# Designing a minibinder against tRNA pseudouridine synthase A

The target is tRNA pseudouridine synthase A from Clostridia.

Target sequence: MVTANIKLIIQYDGTNFNGWQVQKKHPHTRTVQAVLEKALKCIVKEPVTLIGAGRTDSGVHARGQVANFLTQNPIPVEKWPAALNSILPPDVAVVGAEEVPAEFHATYWAKKKTYHYYILNARYPDVFLRNYALHVPQRLNFGDMREAARFILGTHDFKSFCAAGSSVKNHRRTIYEADFSIEGELIVFKITADGFLYKMIRSIVGTLLEIGKGKYPPGWMQEVLEARDRKKSGPTAPPHGLYLDRVFYD

Starting binder sequence: MTELERALQRAYDALYAELRKVAERTANSDGDGDDDLDPEDAQRWKALSDGLETTKRLLEEEKARREQ

Co-folded model of the target and the binder:
């Protein structure tokens, strides 16, 4: 009888998923949303709709995807992770749960999201990272890439980084962080924004890689941004280097 | 169970059903990326969730009154 609103924090290896979002045209494709909803249905004995904070593409990973659902099931909130993890496949895990206000909505209440993109800049591939970092054997000018990333900070029209197939009309977004860190041969790109357009991060990374390879100077990023033309951005980077790290609600 | 309790329970169930429809539209929309969501659905979500909480409170109060 009493309804609870349950917020989950979810990790997933995106390798064998066709993204987060259930696809009406392909209802039998393997999606993270569908796998979680199936597990929830097993526990609560009725269909459950899971509201996700962000739609990750096919092959994209997450460490901190957020989703919420409404239920009348009386399970104590702290027991939801163990209950779900006991029946979830090994490529999805619930790593947190809390009861939230009835008006909480994982999509509408999100203020900003952080993603990481992992690049293995090494002469040889690492077979154990083949699904978890993009191998780039070419020498990368890290300084140029870092300089280029500074041009996208702040509020801009990001149409140049919006892939075809999006119906979104407003391409203005605010990027709060865009920087690199290095851990040995691993380069990690961190980006935080109020929202992202379709394949925007992967298009930005693709453009940064072209600059890092020396095809363009760092200032090219500004020219791409100002062009408002997807054809000016670099090729879309592969999904397997990309991780949804965290969603912020405060 | 009083007649008021039954009426409140029916109202609660109706609000819950409508809230699930908004959840379905939001969770299963055809958009890609971080879409600009329909602001009418955001308003519906808030109104329905507020109504659900109010009805829940009234139902709990009526149950407590009956059990005294």

All structures and binding outcomes here are computed predictions, not laboratory measurements.

## A to S at position 27, G to D at 31

Consider A to S at binder position 27 with G to D at 31, which is predicted to bind far worse than the starting design, our first parent sequence. In the parent, A27 rests against target I51, and the backbones of A27 and G31 hydrogen-bond to target Q21 and R55, respectively. The variant has no reliable pose. A polar serine may suit I51 poorly, but its effect cannot be separated from the aspartate's.

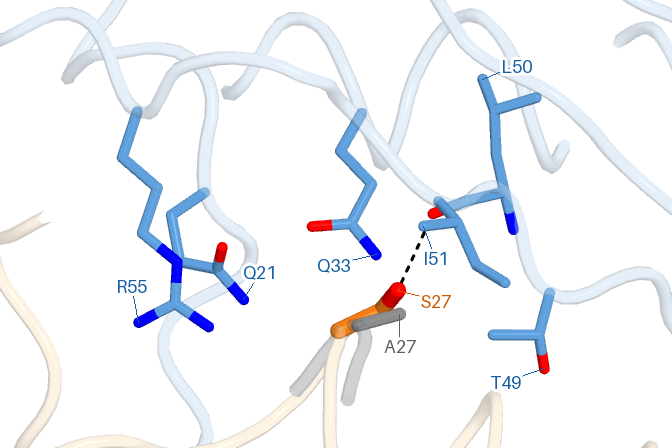
A to S at position 27, with the old side chain gray, the new one orange, and target residues including Q21, I51 and R55 blue. Dashes in these pictures mark polar contacts in a single prediction; the text counts only contacts that most of the models share.

## N to E at position 28, D to G at 34

With N to E at 28 and D to G at 34, the modelled interface is much worse than the parent's. Binder N28 hydrogen-bonds to target Q33, while binder D34 forms a salt bridge with target K113 and hydrogen-bonds to the target backbone at F196. The variant cannot be placed with confidence. Glycine removes a charge and glutamate removes a hydrogen-bond donor, so either could be responsible.

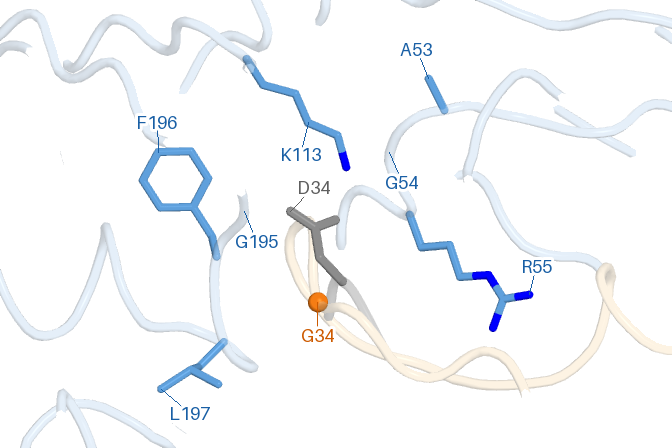
D to G at position 34, with target R55, K113, G195 and F196.

## A to L at position 27, L to P at 59, E to S at 60

The variant with A to L at 27, L to P at 59 and E to S at 60 is expected to bind far more weakly than the parent. Its pose is uncertain. Binder L59 and E60 have no steady target contacts in the parent, but proline could disrupt their helix. Leucine may also crowd the space beside target I51.

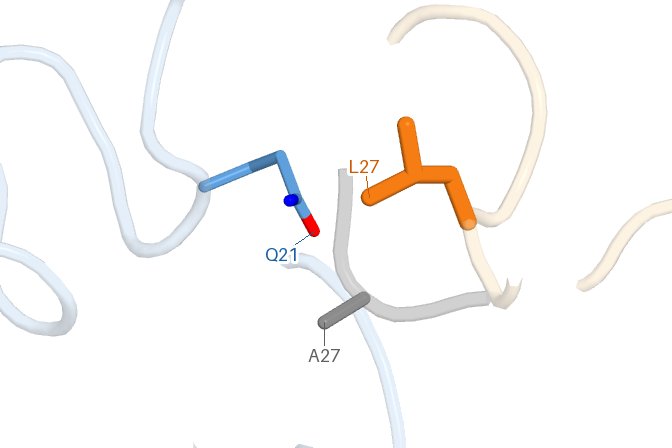
A to L at position 27 near target Q21, with the old binder overlaid on the new pose.

## L to P at position 19, E to R at 24 and 53

Combining L to P at 19 with E to R at 24 and 53 gives a much poorer predicted binder than the parent. Binder L19 and E53 originally lie against target L70 and A102, and binder E24 grazes target T49. No dependable pose emerges for the variant. Proline within the first helix is a plausible cause, though the charge reversals may contribute.

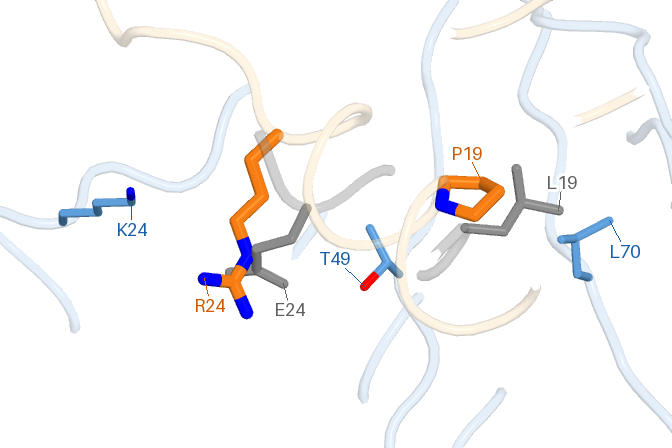
E to R at position 24 and L to P at 19, with target K24, T49 and L70.

## A to F at position 23

A to F at position 23 is predicted to leave the binder holding the target less tightly. The alanine's methyl group fits against target T49 and I51, whereas the variant has no well-defined placement. This isolated change suggests too little room for an aromatic ring. The starting design remains the parent.

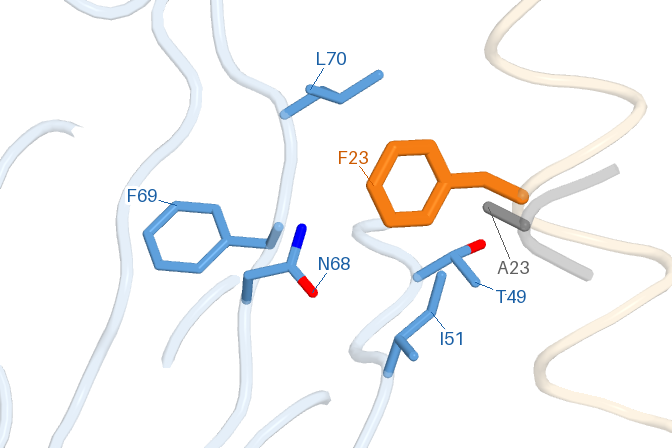
A to F at position 23, with target T49, I51 and L70.

## A to K at position 42

Consider A to K at position 42, which improves predicted binding. Both residues lie against target Y108, but binder K42 adds a hydrogen bond to it through its own backbone. Lysine's long carbon chain may suit the aromatic ring. Elsewhere, the backbone of binder A27 gains a hydrogen bond to target Q33, while binder D34 loses its packing with target K113 and its backbone pairing with target F196. This variant becomes the parent sequence.

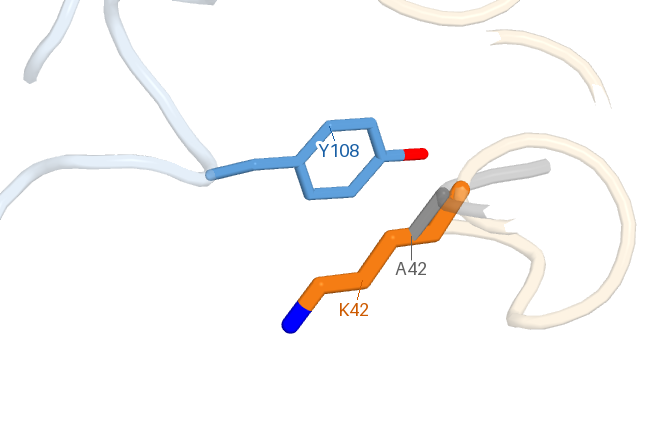
A to K at position 42, beside target Y108.

## L to F at position 19, N to G at 28, E to Q at 53

The computed interface for L to F at 19, N to G at 28 and E to Q at 53 is far worse than the new parent's. The original residues contact target L70, Q33 and A102, respectively, and the variant has no trustworthy pose. Extra bulk at 19 or the missing amide at 28 could matter, but neither is isolated.

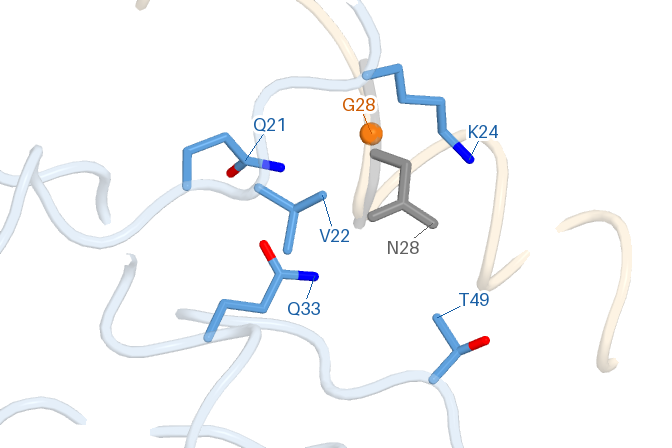
N to G at position 28, with target Q21, K24 and Q33.

## A to S at position 23, S to T at 49

The variant with A to S at 23 and S to T at 49 is expected to show much weaker binding than the parent. Serine only brushes target T49 and I51, where alanine packs against I51, and binder T26 loses its packing with target Y108. The new threonine keeps the contacts with target A102 and E103. Looser packing may contribute, but these modest shifts do not fully explain so large a loss.

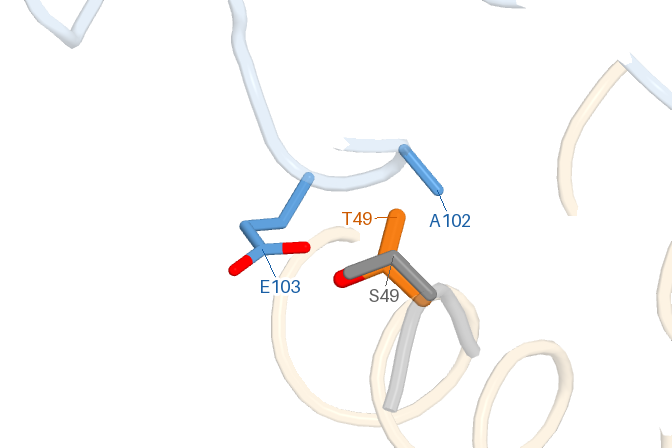
S to T at binder position 49, with target A102 and E103.

## Y to D at position 12, D to E at 30

Y to D at 12 with D to E at 30 gives a far better predicted binder than the parent. Binder Y12 hydrogen-bonds to target T3. Aspartate keeps that bond, adds hydrogen bonds to the T3 backbone and target Q72, and sits against target V2. Nearby, binder D13 gains a hydrogen bond to Q72, and binder Y16 now bonds to target E46 and packs against target T71. The bond from binder A27 to target Q33 disappears.

Binder position 30 only skims the target before and after. The contacts therefore point to position 12, where a short acceptor may let the helix settle closer, although the changes are not tested separately. Both enter the parent sequence.

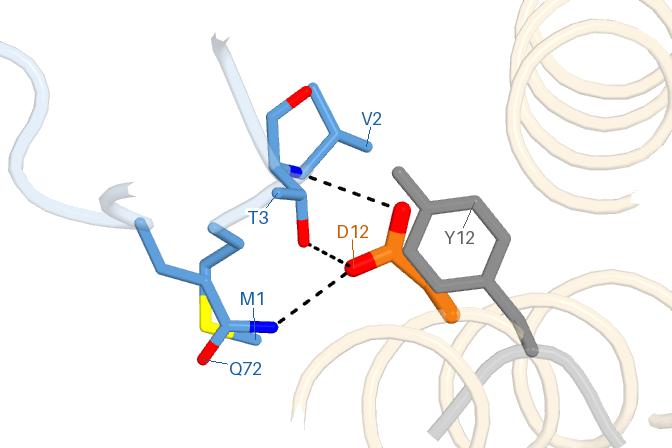
Y to D at position 12, with target V2, T3 and Q72.

## W to F at position 45, S to W at 49

W to F at 45 with S to W at 49 is predicted to loosen binding greatly. In the parent, W45 spans target I51, L70, E103 and H105 and hydrogen-bonds to the E103 backbone, while binder S49 meets target A102 and E103. The variant's placement is unresolved. Phenylalanine lacks tryptophan's ring NH, and a tryptophan at 49 may be too large.

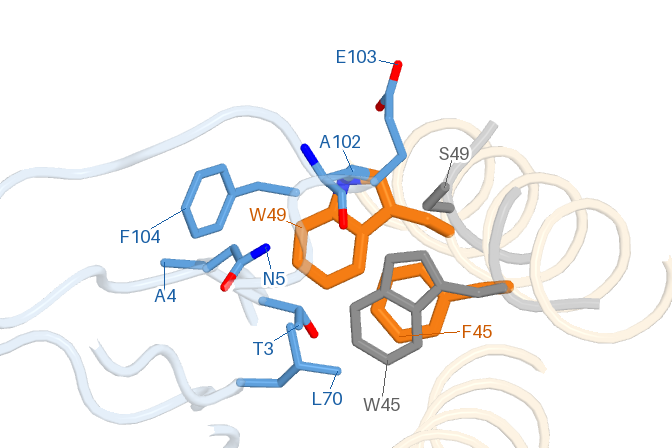
W to F at position 45 and S to W at 49, with target L70, A102 and E103.

## A to N at position 23, A to T at 27

Consider A to N at 23 with A to T at 27, which worsens predicted binding. Asparagine retains the packing against target T49 and I51. Threonine shifts from I51 to T49 and adds a hydrogen bond from its backbone to target R55. Although binder W45 now reaches target Y108, binder T26 loses its H105 bond and Y108 packing, and binder K42 loses its Y108 bond. The larger side chains may displace the helix.

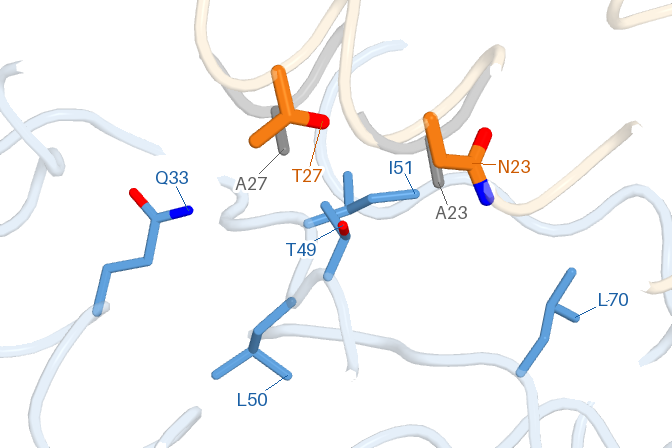
A to T at position 27 and A to N at 23, with target Q33, T49 and I51.

## S to A at position 29

For S to A at position 29, the predicted interface is about equal to the parent's. Either residue hydrogen-bonds to target R55 through its backbone, which probably explains why the hydroxyl is dispensable. The parent keeps serine.

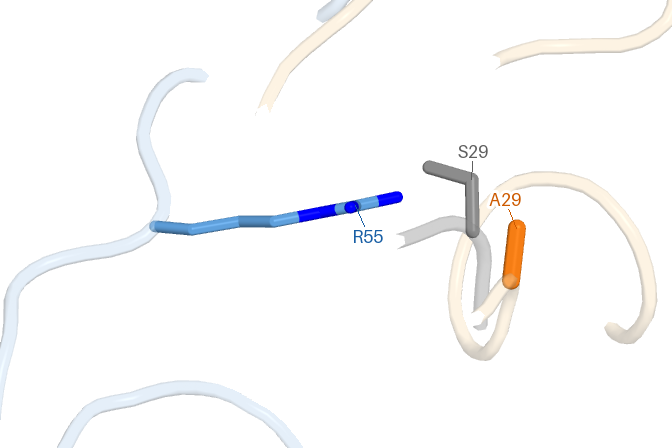
S to A at position 29, beside target R55.

## T to S at position 26, N to S at 28, K to A at 42

The variant with T to S at 26, N to S at 28 and K to A at 42 is expected to bind more weakly than the parent. Binder S26 keeps the hydrogen bond to target H105 but loses the packing against target Y108. Binder S28 loses the contacts with target K24 and Q33, and binder A42 lacks the backbone bond to Y108. The salt bridge from binder E24 to target K24 also disappears. Shorter side chains seem to cost reach, consistent with the earlier gain from K42.

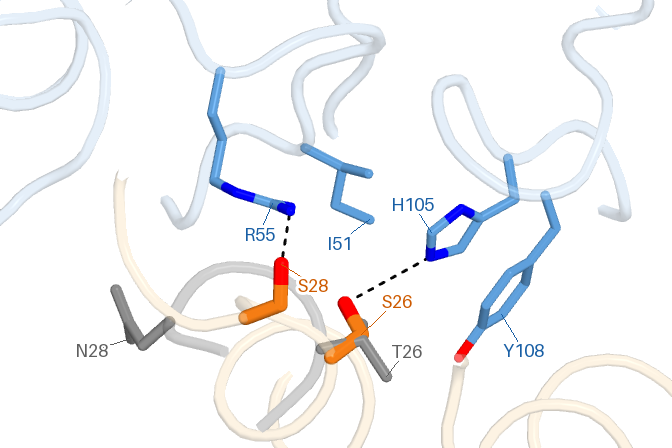
N to S at position 28 and T to S at 26, with target R55, H105 and Y108 and the old binder overlaid on the new pose.

## E to I at position 24, K to R at 42

E to I at 24 with K to R at 42 gives about as good a predicted binder as the parent. Isoleucine trades a salt bridge with target K24 and a hydrogen bond to target T49 for packing against T49. Arginine preserves the contacts with target Y108 and adds a hydrogen bond to its backbone. The effects may cancel, or both may be small. Neither change is carried forward.

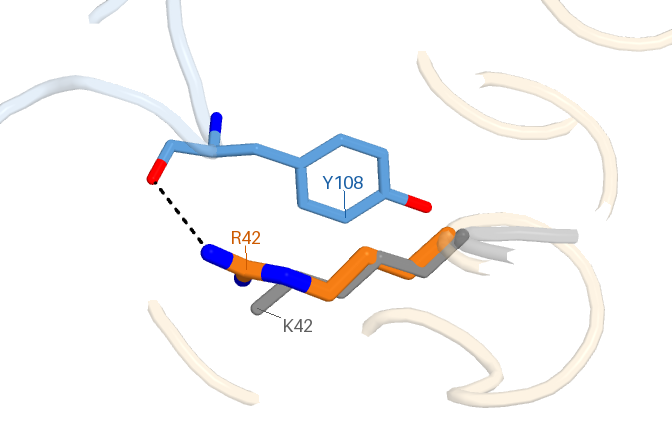
K to R at position 42, beside target Y108.

## R to K at position 20, G to V at 31, G to D at 33

R to K at 20, G to V at 31 and G to D at 33 together are predicted to tighten binding. Binder G33 has no steady contact, whereas D33 rests against target V168 and takes over from binder D35 in a salt bridge with target R173. Where binder G31 only grazes target R55, the V31 backbone hydrogen-bonds to it. Binder D32 also gains a bond to the backbone of target S167. Binder K20 keeps the salt bridge with target E46 but loses arginine's bond to the backbone of target P47.

Replacing flexible glycines may steady the loop against this basic patch, though no single change can take the credit. All three are kept.

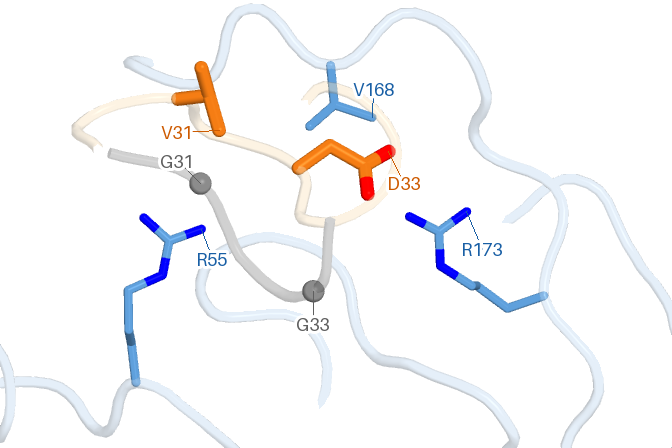
G to D at position 33 and G to V at 31, with target R55, V168 and R173 and the old binder overlaid on the new pose.

## The resulting design

The best design is predicted to bind far better than the start. It carries Y to D at 12, R to K at 20, D to E at 30, G to V at 31, G to D at 33 and A to K at 42.

Final binder sequence: MTELERALQRADDALYAELKKVAERTANSEVDDDDDLDPEDKQRWKALSDGLETTKRLLEEEKARREQ

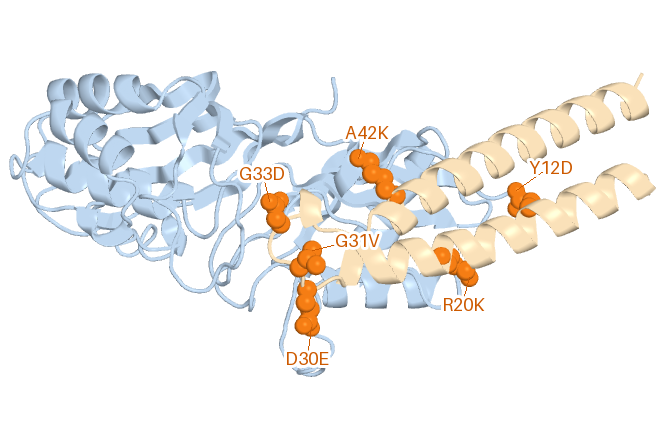
The final complex, with the target pale blue, the binder pale orange and the side chains that differ from the start as orange spheres.

## What this target wants from a binder

The predictions favor close packing against target I51 and L70, supplied by binder Y16, L19, A23, A27 and W45, with alanine at 23 and 27 and tryptophan at 45. Around this core, they favor designs with a short acidic residue at 12 facing target T3 and Q72, asparagine at 28 reaching target Q33, and an acidic loop at 32 to 34 beside target R55 and R173. Against target Y108, they favor threonine at 26 and a long basic side chain at 42. Position 29 accepts serine or alanine.

The clearest thing to avoid is bulk at 23. The predictions also disfavor variants that put proline in a helix, enlarge 27 or 49, or replace L19, N28 or W45, although those lessons all come from combined changes.